# Side-chain requirements of a minibinder against histone H2A

The target is histone H2A from Nephilidae: MPGKTKKKLSKYEKYLRHKNIAIDWVRNNLKEIIKGDVDHETALYMASVLDYAIAEVVEVSNEIANARHSPSGVIEVEDIKATLDLDLELHQLFETCMIIYEMWRYYDSM

The starting binder is: VKLSEEAKRILLRFFLVLGKAMKKELDKAFKELKEKKEKGEEVDDEEVEEAIKKAVKKSLKKLEEEASYKIDSEAAVKLLVRAAKKAHKEIKKA

Here is the predicted structure of the unmutated complex.
């Protein structure tokens, strides 16, 4: 059977699914950010960059959760914050993003 | 790996803001690189990394202005450039 060119709809969707199944809900929401009016190759790099950045934060947070013997191995907010606190500049970036996120939500609720 | 619902929300918020802030500048950067390739110029890995670095810095500057809150961009650049290097390697293998 000749493979009908069944290219998947999005190469970056295949890539994201391959890299980190444990955070599928984050990937699903990232599609809304990355798709749209960007070149396909650009969208692939954006998705890859964000996915690797998320995975790195989650990986370190998982090590922190394990070190404190989280009963179910669950990563909590404090583990994320502790990861970001390892680097003052990342902490500052996180706080800035939270301020902007709250501004977006306040604006949209009006 | 399991994340609590609140940990998921915090990560989502963080990266949604970063993604929206970087979308415009990364799109410009990769379109410029694509135009260079179409003109027959070589675009090596260092040029891609530099283009990403510049786009990230511009994006973070816009975030500072919007939030009225200073960001030292070095750590953010390091994180995102490391992520871009890993992504570039994986994309080249594909």
């Amino acid at each position: 059977m000749p493979g009908k060119t069944k290219k998947k709809l999005s190469k970056y969707e295949k890539y994201l699914r391959h890299k980190n199944i444990a955070i599928d809900w984050v990937r699903n929401n990232l599609k809304e950010i990355i798709k749209g009016d960007v070149d396909h190759e650009t969208a692939l790099y954006m998705a890859s960059v964000l996915d690797y950045a998320i995975a790195e934060v989650v990986e370190v947070s998982n090590e922190i959760a394990n070190a404190r013997h989280s009963p179910s191995g669950v990563i909590e907010v404090e583990d994320i914050k502790a990861t970001l606190d390892l680097d003052l500049e990342l902490h500052q970036l996180f706080e800035t993003c939270m301020i902007i996120y709250e501004m977006w939500r306040y604006y949209d609720s009006m | 790996v399991k994340l609590s619902e609140e940990a998921k929300r915090i990560l989502l918020r963080f990266f949604l803001v970063l993604g929206k802030a970087m979308k415009k500048e990364l799109d410009k950067a990769f379109k410029e690189l694509k135009e260079k390739k179409e003109k027959g110029e070589e675009v090596d890995d260092e040029e891609v990394e530099e283009a990403i670095k510049k786009a990230v810095k511009k994006s973070l500057k816009k975030l500072e202005e919007e939030a009225s809150y200073k960001i030292d961009s070095e750590a953010a650049v390091k994180l995102l450039v490391r992520a871009a290097k890993k992504a570039h390697k994986e994309i080249k293998k594909a």

All structures and binding effects described here are computational predictions that only experiments could confirm.

## The amino terminus and interface margins

Round 1 introduces p.Leu3Gly, p.Lys31Phe and p.Ala87Ser into the binder, and predicted binding is far weaker. Leu3 originally rests against target Ile75 and Ala87 against target Ser48 and Tyr52, while Lys31 has no steady partner. Lost nonpolar contact may be responsible, but the variant cannot be placed reliably.

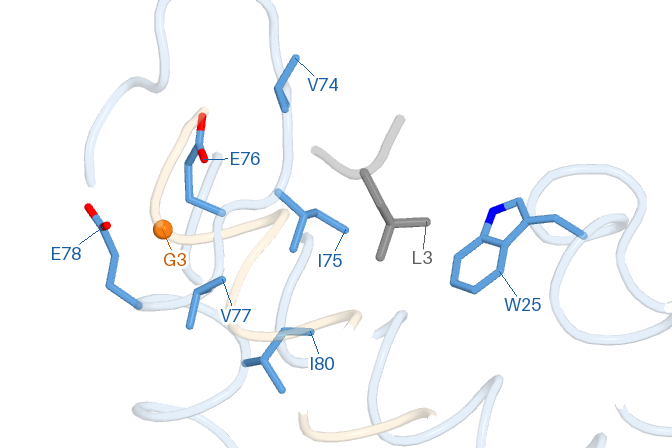
The p.Leu3Gly edit overlaid on the earlier pose near target Trp25 and Ile75, with the old side chain gray, the new orange and target residues blue. Here and below, any dashes link polar atoms that lie close in one sampled model; a bond that most other predictions lack is treated as absent in the text.

Round 2 combines p.Leu16Lys, p.Tyr69Lys and p.Glu90Ala, leaving predicted binding about the same. Binder position 16 still meets target Ile33, and position 90 target Tyr15 and Tyr52. Lys69 only grazes target Thr96 and Ile99, where tyrosine sat closely, so the ring appears dispensable. The edits are not kept.

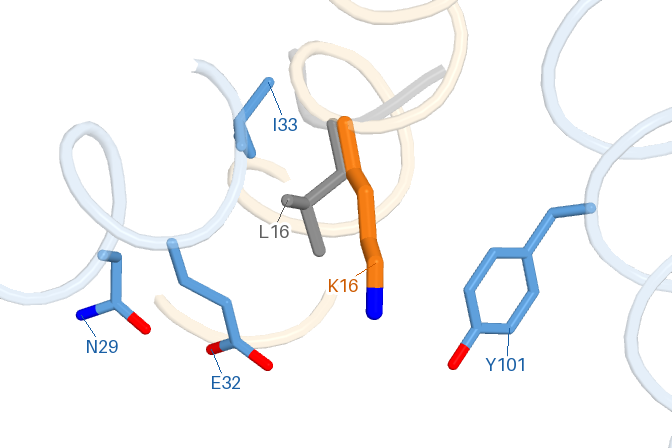
The p.Leu16Lys edit near target Asn29 and Ile33.

In round 3, p.Lys23Glu, p.Lys31Ile and p.Glu66Gly make little difference to predicted binding and are dropped. Glu23 forfeits a hydrogen bond to the target Lys35 backbone and approaches the like-charged target Asp37, while Gly66 gives up target Ile100 and Trp104. Ile31 brushes target Thr42. New contacts elsewhere, with target Val49 and Val57, may compensate.

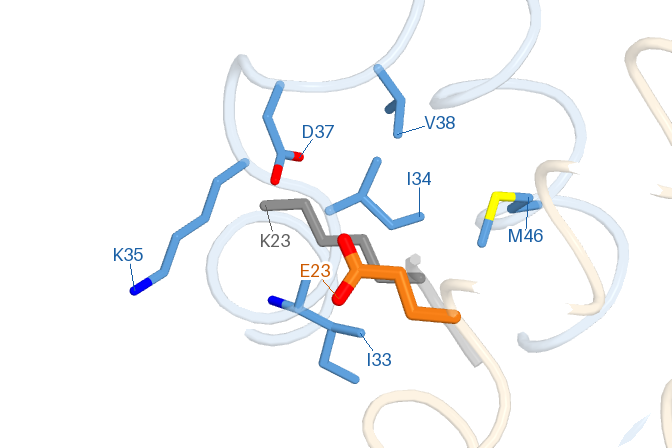
The p.Lys23Glu edit near target Lys35, Asp37 and Met46.

## The helical contact faces

With p.Arg13Leu, p.Leu18Tyr and p.Glu66Leu, the round 4 variant is predicted to bind far worse. In the starting binder, Arg13 lies against target Met98 and Tyr101, Leu18 meets target Leu93 and Cys97, and Glu66 hydrogen-bonds to target Trp104. No dependable bound structure emerges to show which change matters.

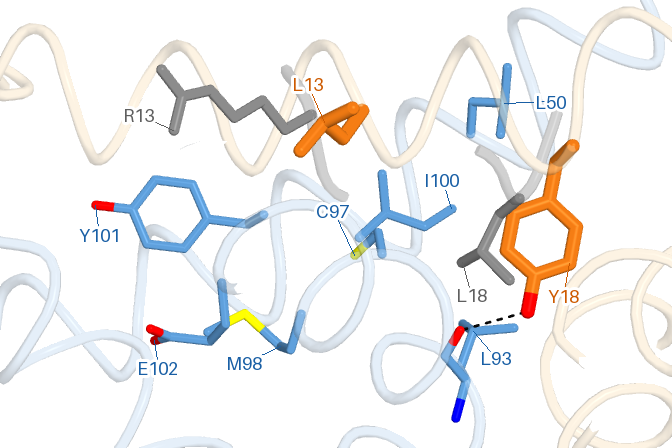
The p.Arg13Leu and p.Leu18Tyr edits near target Leu93, Cys97 and Tyr101.

Round 5 makes p.Leu11Asn, p.Ala83Thr and p.Lys86Ile, and predicted binding weakens sharply. Leu11 previously contacts target Ile80, Ala83 fits among target Val49, Tyr52 and Ala53, and Lys86 lies along that tyrosine. Burying a polar amide or crowding the alanine site could be costly, although the variant's placement is too uncertain to tell.

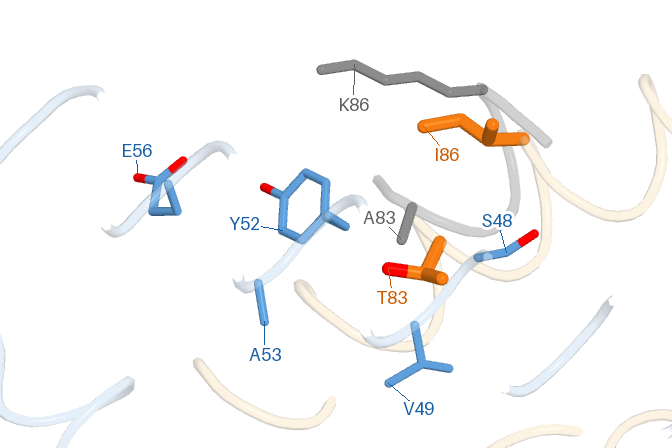
The p.Ala83Thr and p.Lys86Ile edits near target Val49, Tyr52 and Ala53.

Round 6 brings p.Lys2Arg, p.Leu18Tyr and p.Glu74Asp, with predicted binding essentially unchanged. Arg2 keeps the backbone hydrogen bond to target Ile75, and Asp74 loses a marginal contact with target Glu89. Tyr18 retains leucine's partners and hydrogen-bonds to the target Leu93 backbone, so tyrosine alone is unlikely to explain round 4. These edits are not retained.

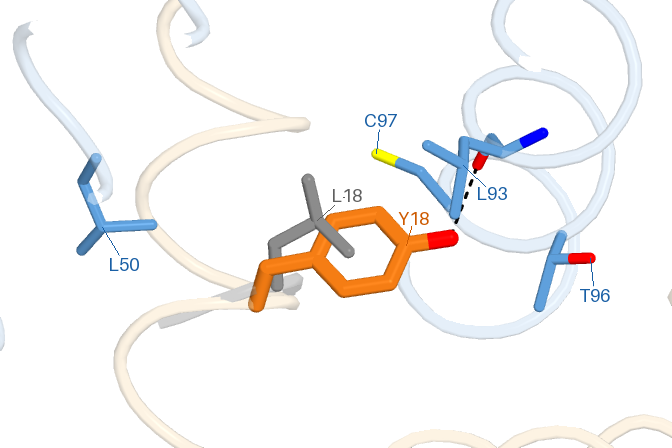
The p.Leu18Tyr edit near target Leu93 and Cys97.

After p.Leu18Gly, p.Leu26Glu and p.Ala67Gly in round 7, predicted binding is much weaker. The original residues cover target Leu93 and Cys97, Met46, and Ile100, respectively. Glycine removes nonpolar surface and can loosen helices, and glutamate suits a methionine neighbour poorly, but without a trustworthy pose these explanations remain conjecture.

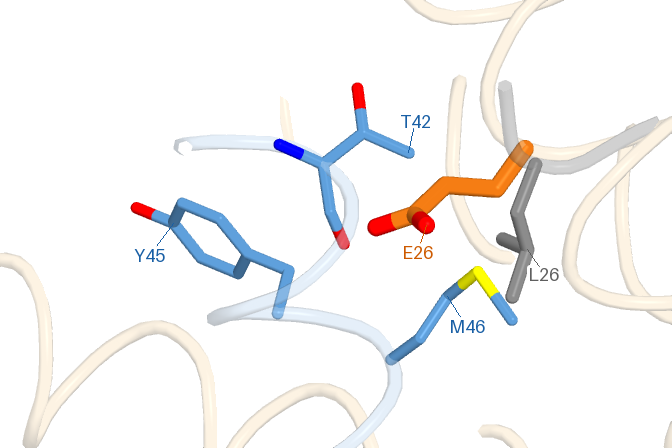
The p.Leu26Glu edit overlaid on the earlier pose near target Thr42, Tyr45 and Met46.

Round 8 applies p.Glu6Gln, p.Leu16Arg and p.Ala76Glu to the starting sequence, and the modelled interface improves. Gln6 and Arg16 preserve contacts with target Val77 and Ile33, respectively. Glu76 leaves target Leu93, which binder Leu60 now contacts, and binder Lys23 gains a hydrogen bond to the target Ile33 backbone. The benefit may therefore be indirect. All three edits enter the best design so far.

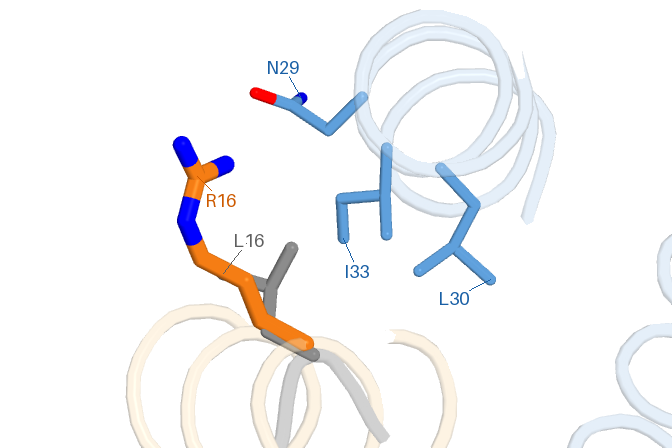
The p.Leu16Arg edit near target Asn29, Leu30 and Ile33.

Round 9 adds p.Ala7Ile, p.Phe15Val and p.Lys23Ala, and the variant is predicted to bind far worse than the round 8 design. Ile7 reaches more of the target, including Val77 and Ile80, but binder Ile10 and Leu11 lose those respective partners. Val15 trades target Ala53 for Val26, and Ala23 loses hydrogen bonds to the target backbone at Ile33 and Lys35. Since round 3 tolerates replacing Lys23, crowding at position 7 or loss of the aromatic ring may matter more.

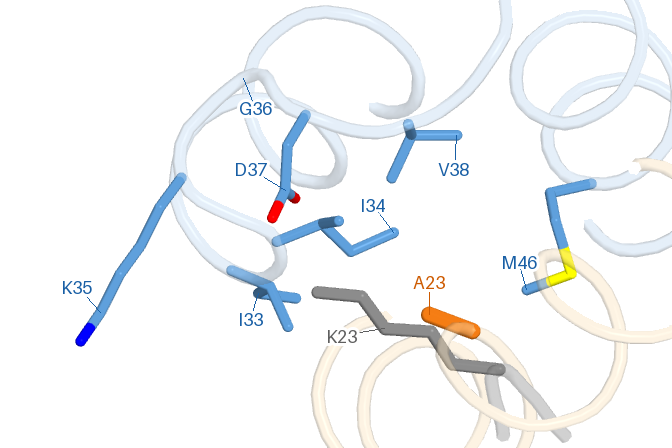
The p.Lys23Ala edit near target Ile33, Lys35 and Met46.

## The first and third binder helices

In round 10, p.Gln6Met, p.Lys8Met and p.Ala87Leu cause the modelled interface to deteriorate greatly. Met6 only skims target Val77, while Met8 stays against target Trp25. Despite its size, Leu87 keeps only target Ser48, losing Val49 and Tyr52, which suggests that a larger side chain fits poorly between these helices.

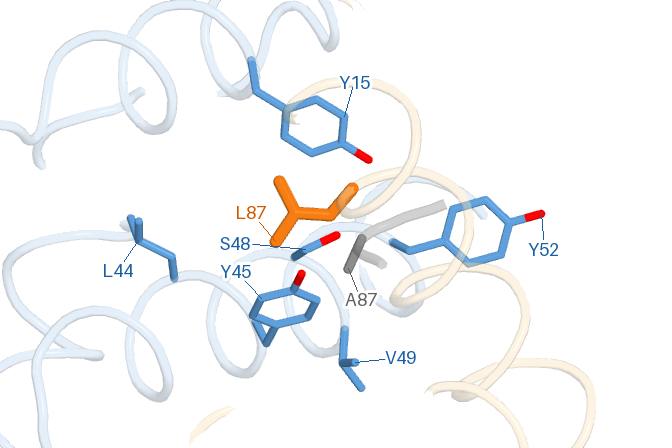
The p.Ala87Leu edit near target Ser48, Val49 and Tyr52.

Round 11 tests p.Leu11Ile, p.His88Val and p.Ile91Val, and predicted binding is stronger. Ile11 retains target Ile80 but not Trp25, and Val88 surrenders histidine's hydrogen bond to target Tyr45. Val91 stays against that tyrosine, loses target Leu44 and forms a backbone hydrogen bond to target Lys8. Elsewhere, binder Met22 gains target Leu50, and binder Val77 gains target Glu89 and Leu90. These mixed changes single out no edit, and all three join the best design so far.

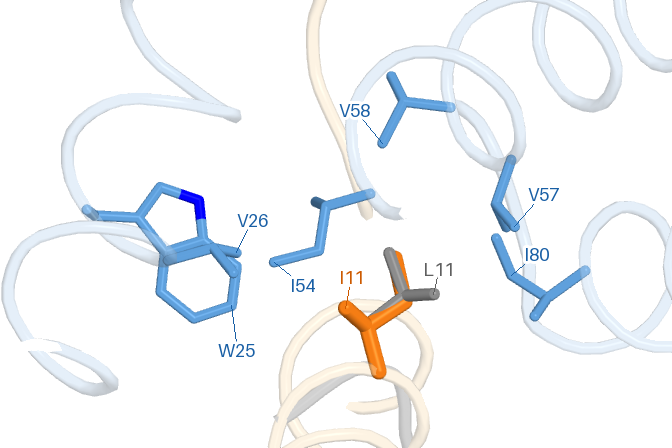
The p.Leu11Ile edit near target Trp25, Val57 and Ile80.

With p.Gly19His, p.Tyr69Leu and p.Ala83Ile, round 12 gives far weaker predicted binding. His19 presses against target Ile33, Ile34 and Met46, a patch that glycine scarcely reaches. Leu69 loses target Glu95, Thr96 and Ile99, and Ile83 loses target Val49 and Tyr52. The binder shifts and its Lys23 hydrogen bonds break, consistent with excess bulk at position 19 or 83.

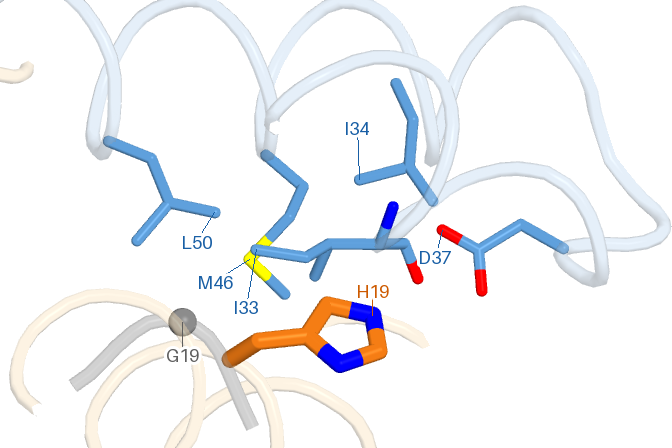
The p.Gly19His edit near target Ile33, Ile34 and Met46.

Round 13 introduces p.Tyr69Trp, p.Val91Phe and p.Ala94Glu, and the modelled interface deteriorates sharply. Trp69 keeps only target Ile99. Phe91 spreads over target Glu41, Leu44 and Tyr45 but loses the bond to target Lys8, while Glu94, like alanine, finds no steady partner. Binder Val48 and Ile52 both lose target Tyr45, so the new ring at position 91 may disturb the fit around it.

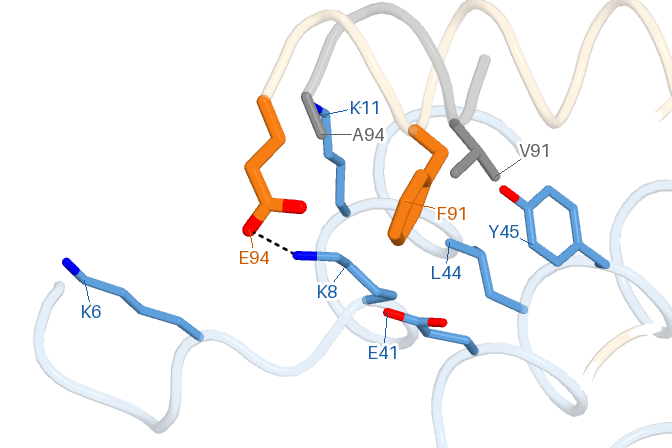
The p.Val91Phe and p.Ala94Glu edits near target Lys8, Leu44 and Tyr45.

## The middle of the first binder helix

The round 14 variant carries p.Arg13Lys, p.Arg16Gly and p.Ala94Leu and is predicted to bind better than the round 11 design. Lys13 preserves contact with target Met98 and Tyr101, and Gly16 largely releases target Ile33. Leu94 newly engages target Tyr15, a nonpolar contact that plausibly contributes, although it is not tested alone. This becomes the best design so far.

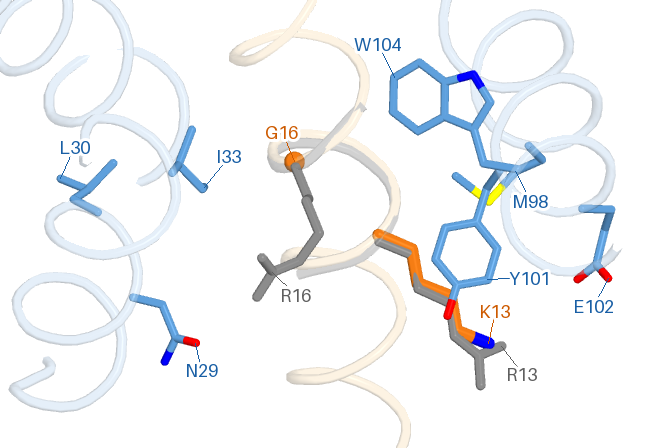
The p.Arg13Lys and p.Arg16Gly edits near target Ile33, Met98 and Tyr101.

Round 15 makes p.Lys8Arg, p.Phe15Ile and p.Gly19Ser, and predicted binding is weaker. Arg8 remains beside target Trp25, and Ser19 meets target Ile33 and Met46 more closely than glycine does. Ile15 keeps target Ile54 but exchanges target Ala53 and Val57 for Val26. As in round 9, a branched aliphatic side chain seems unable to match phenylalanine's reach.

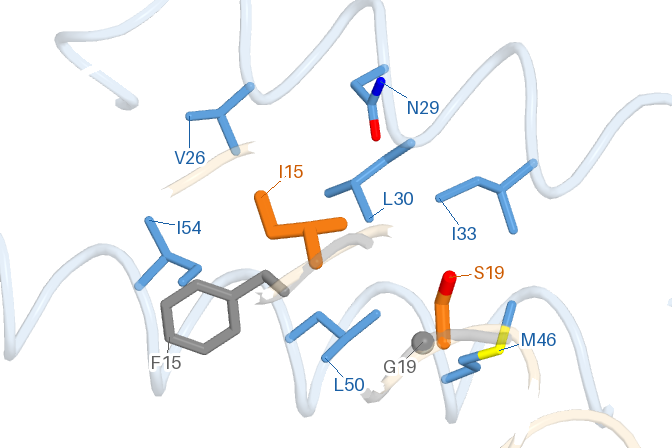
The p.Phe15Ile and p.Gly19Ser edits near target Val26, Ile33, Met46 and Ile54.

In round 16, p.Phe14Ala, p.Gly19Ala and p.Ile52Val yield a variant predicted to bind worse. Phe14 fills a pocket formed by target Leu84, Leu90, Leu93, Phe94 and Cys97, of which alanine reaches only Phe94. Ala19 contacts target Ile33, and Val52 retains target Tyr45. The vacated hydrophobic pocket is the likeliest explanation.

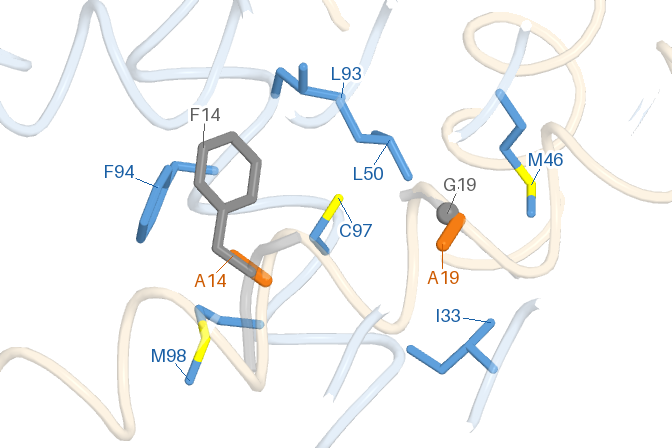
The p.Phe14Ala and p.Gly19Ala edits near target Ile33, Leu93 and Phe94.

## The interface as a whole

The round 14 design is the best overall, with a confidently modelled interface and far stronger predicted binding than the start. It carries p.Glu6Gln, p.Leu11Ile, p.Arg13Lys, p.Leu16Gly, p.Ala76Glu, p.His88Val, p.Ile91Val and p.Ala94Leu.

Its sequence is: VKLSEQAKRIILKFFGVLGKAMKKELDKAFKELKEKKEKGEEVDDEEVEEAIKKAVKKSLKKLEEEASYKIDSEAEVKLLVRAAKKAVKEVKKL

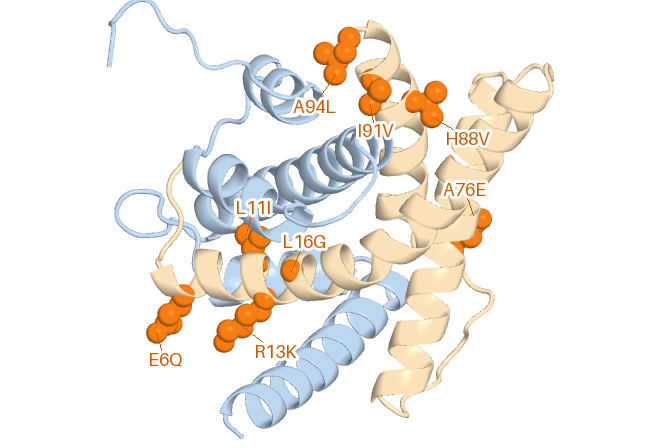
The final complex, with the target pale blue, the binder pale orange and side chains that differ from the start as orange spheres.

Because edits always come in groups, preferences at single positions are inferred. The predictions favor a nonpolar face on the first binder helix: Ile11 against target Trp25 and Ile80, Phe14 in the pocket around target Leu93 and Phe94, Phe15 across target Ala53, Ile54 and Val57, and Leu26 against target Met46. Binder position 18 accepts leucine or tyrosine, position 13 suits a long basic side chain, and position 16 is permissive. Near the carboxyl terminus, the models favor compact Val91 beside target Tyr45 and Leu94 beside target Tyr15.

Polar contacts border this surface, including backbone bonds from binder Lys2 and Ser4 to target Ile75, and salt bridges from binder Lys34 and Arg82 to target Asp39 and Glu56, respectively. Within that border, the predictions favor keeping binder Gly19, Ala83 and Ala87 small, and they disfavor removing the aromatic rings at positions 14 and 15 or placing polar side chains at positions 11 and 26.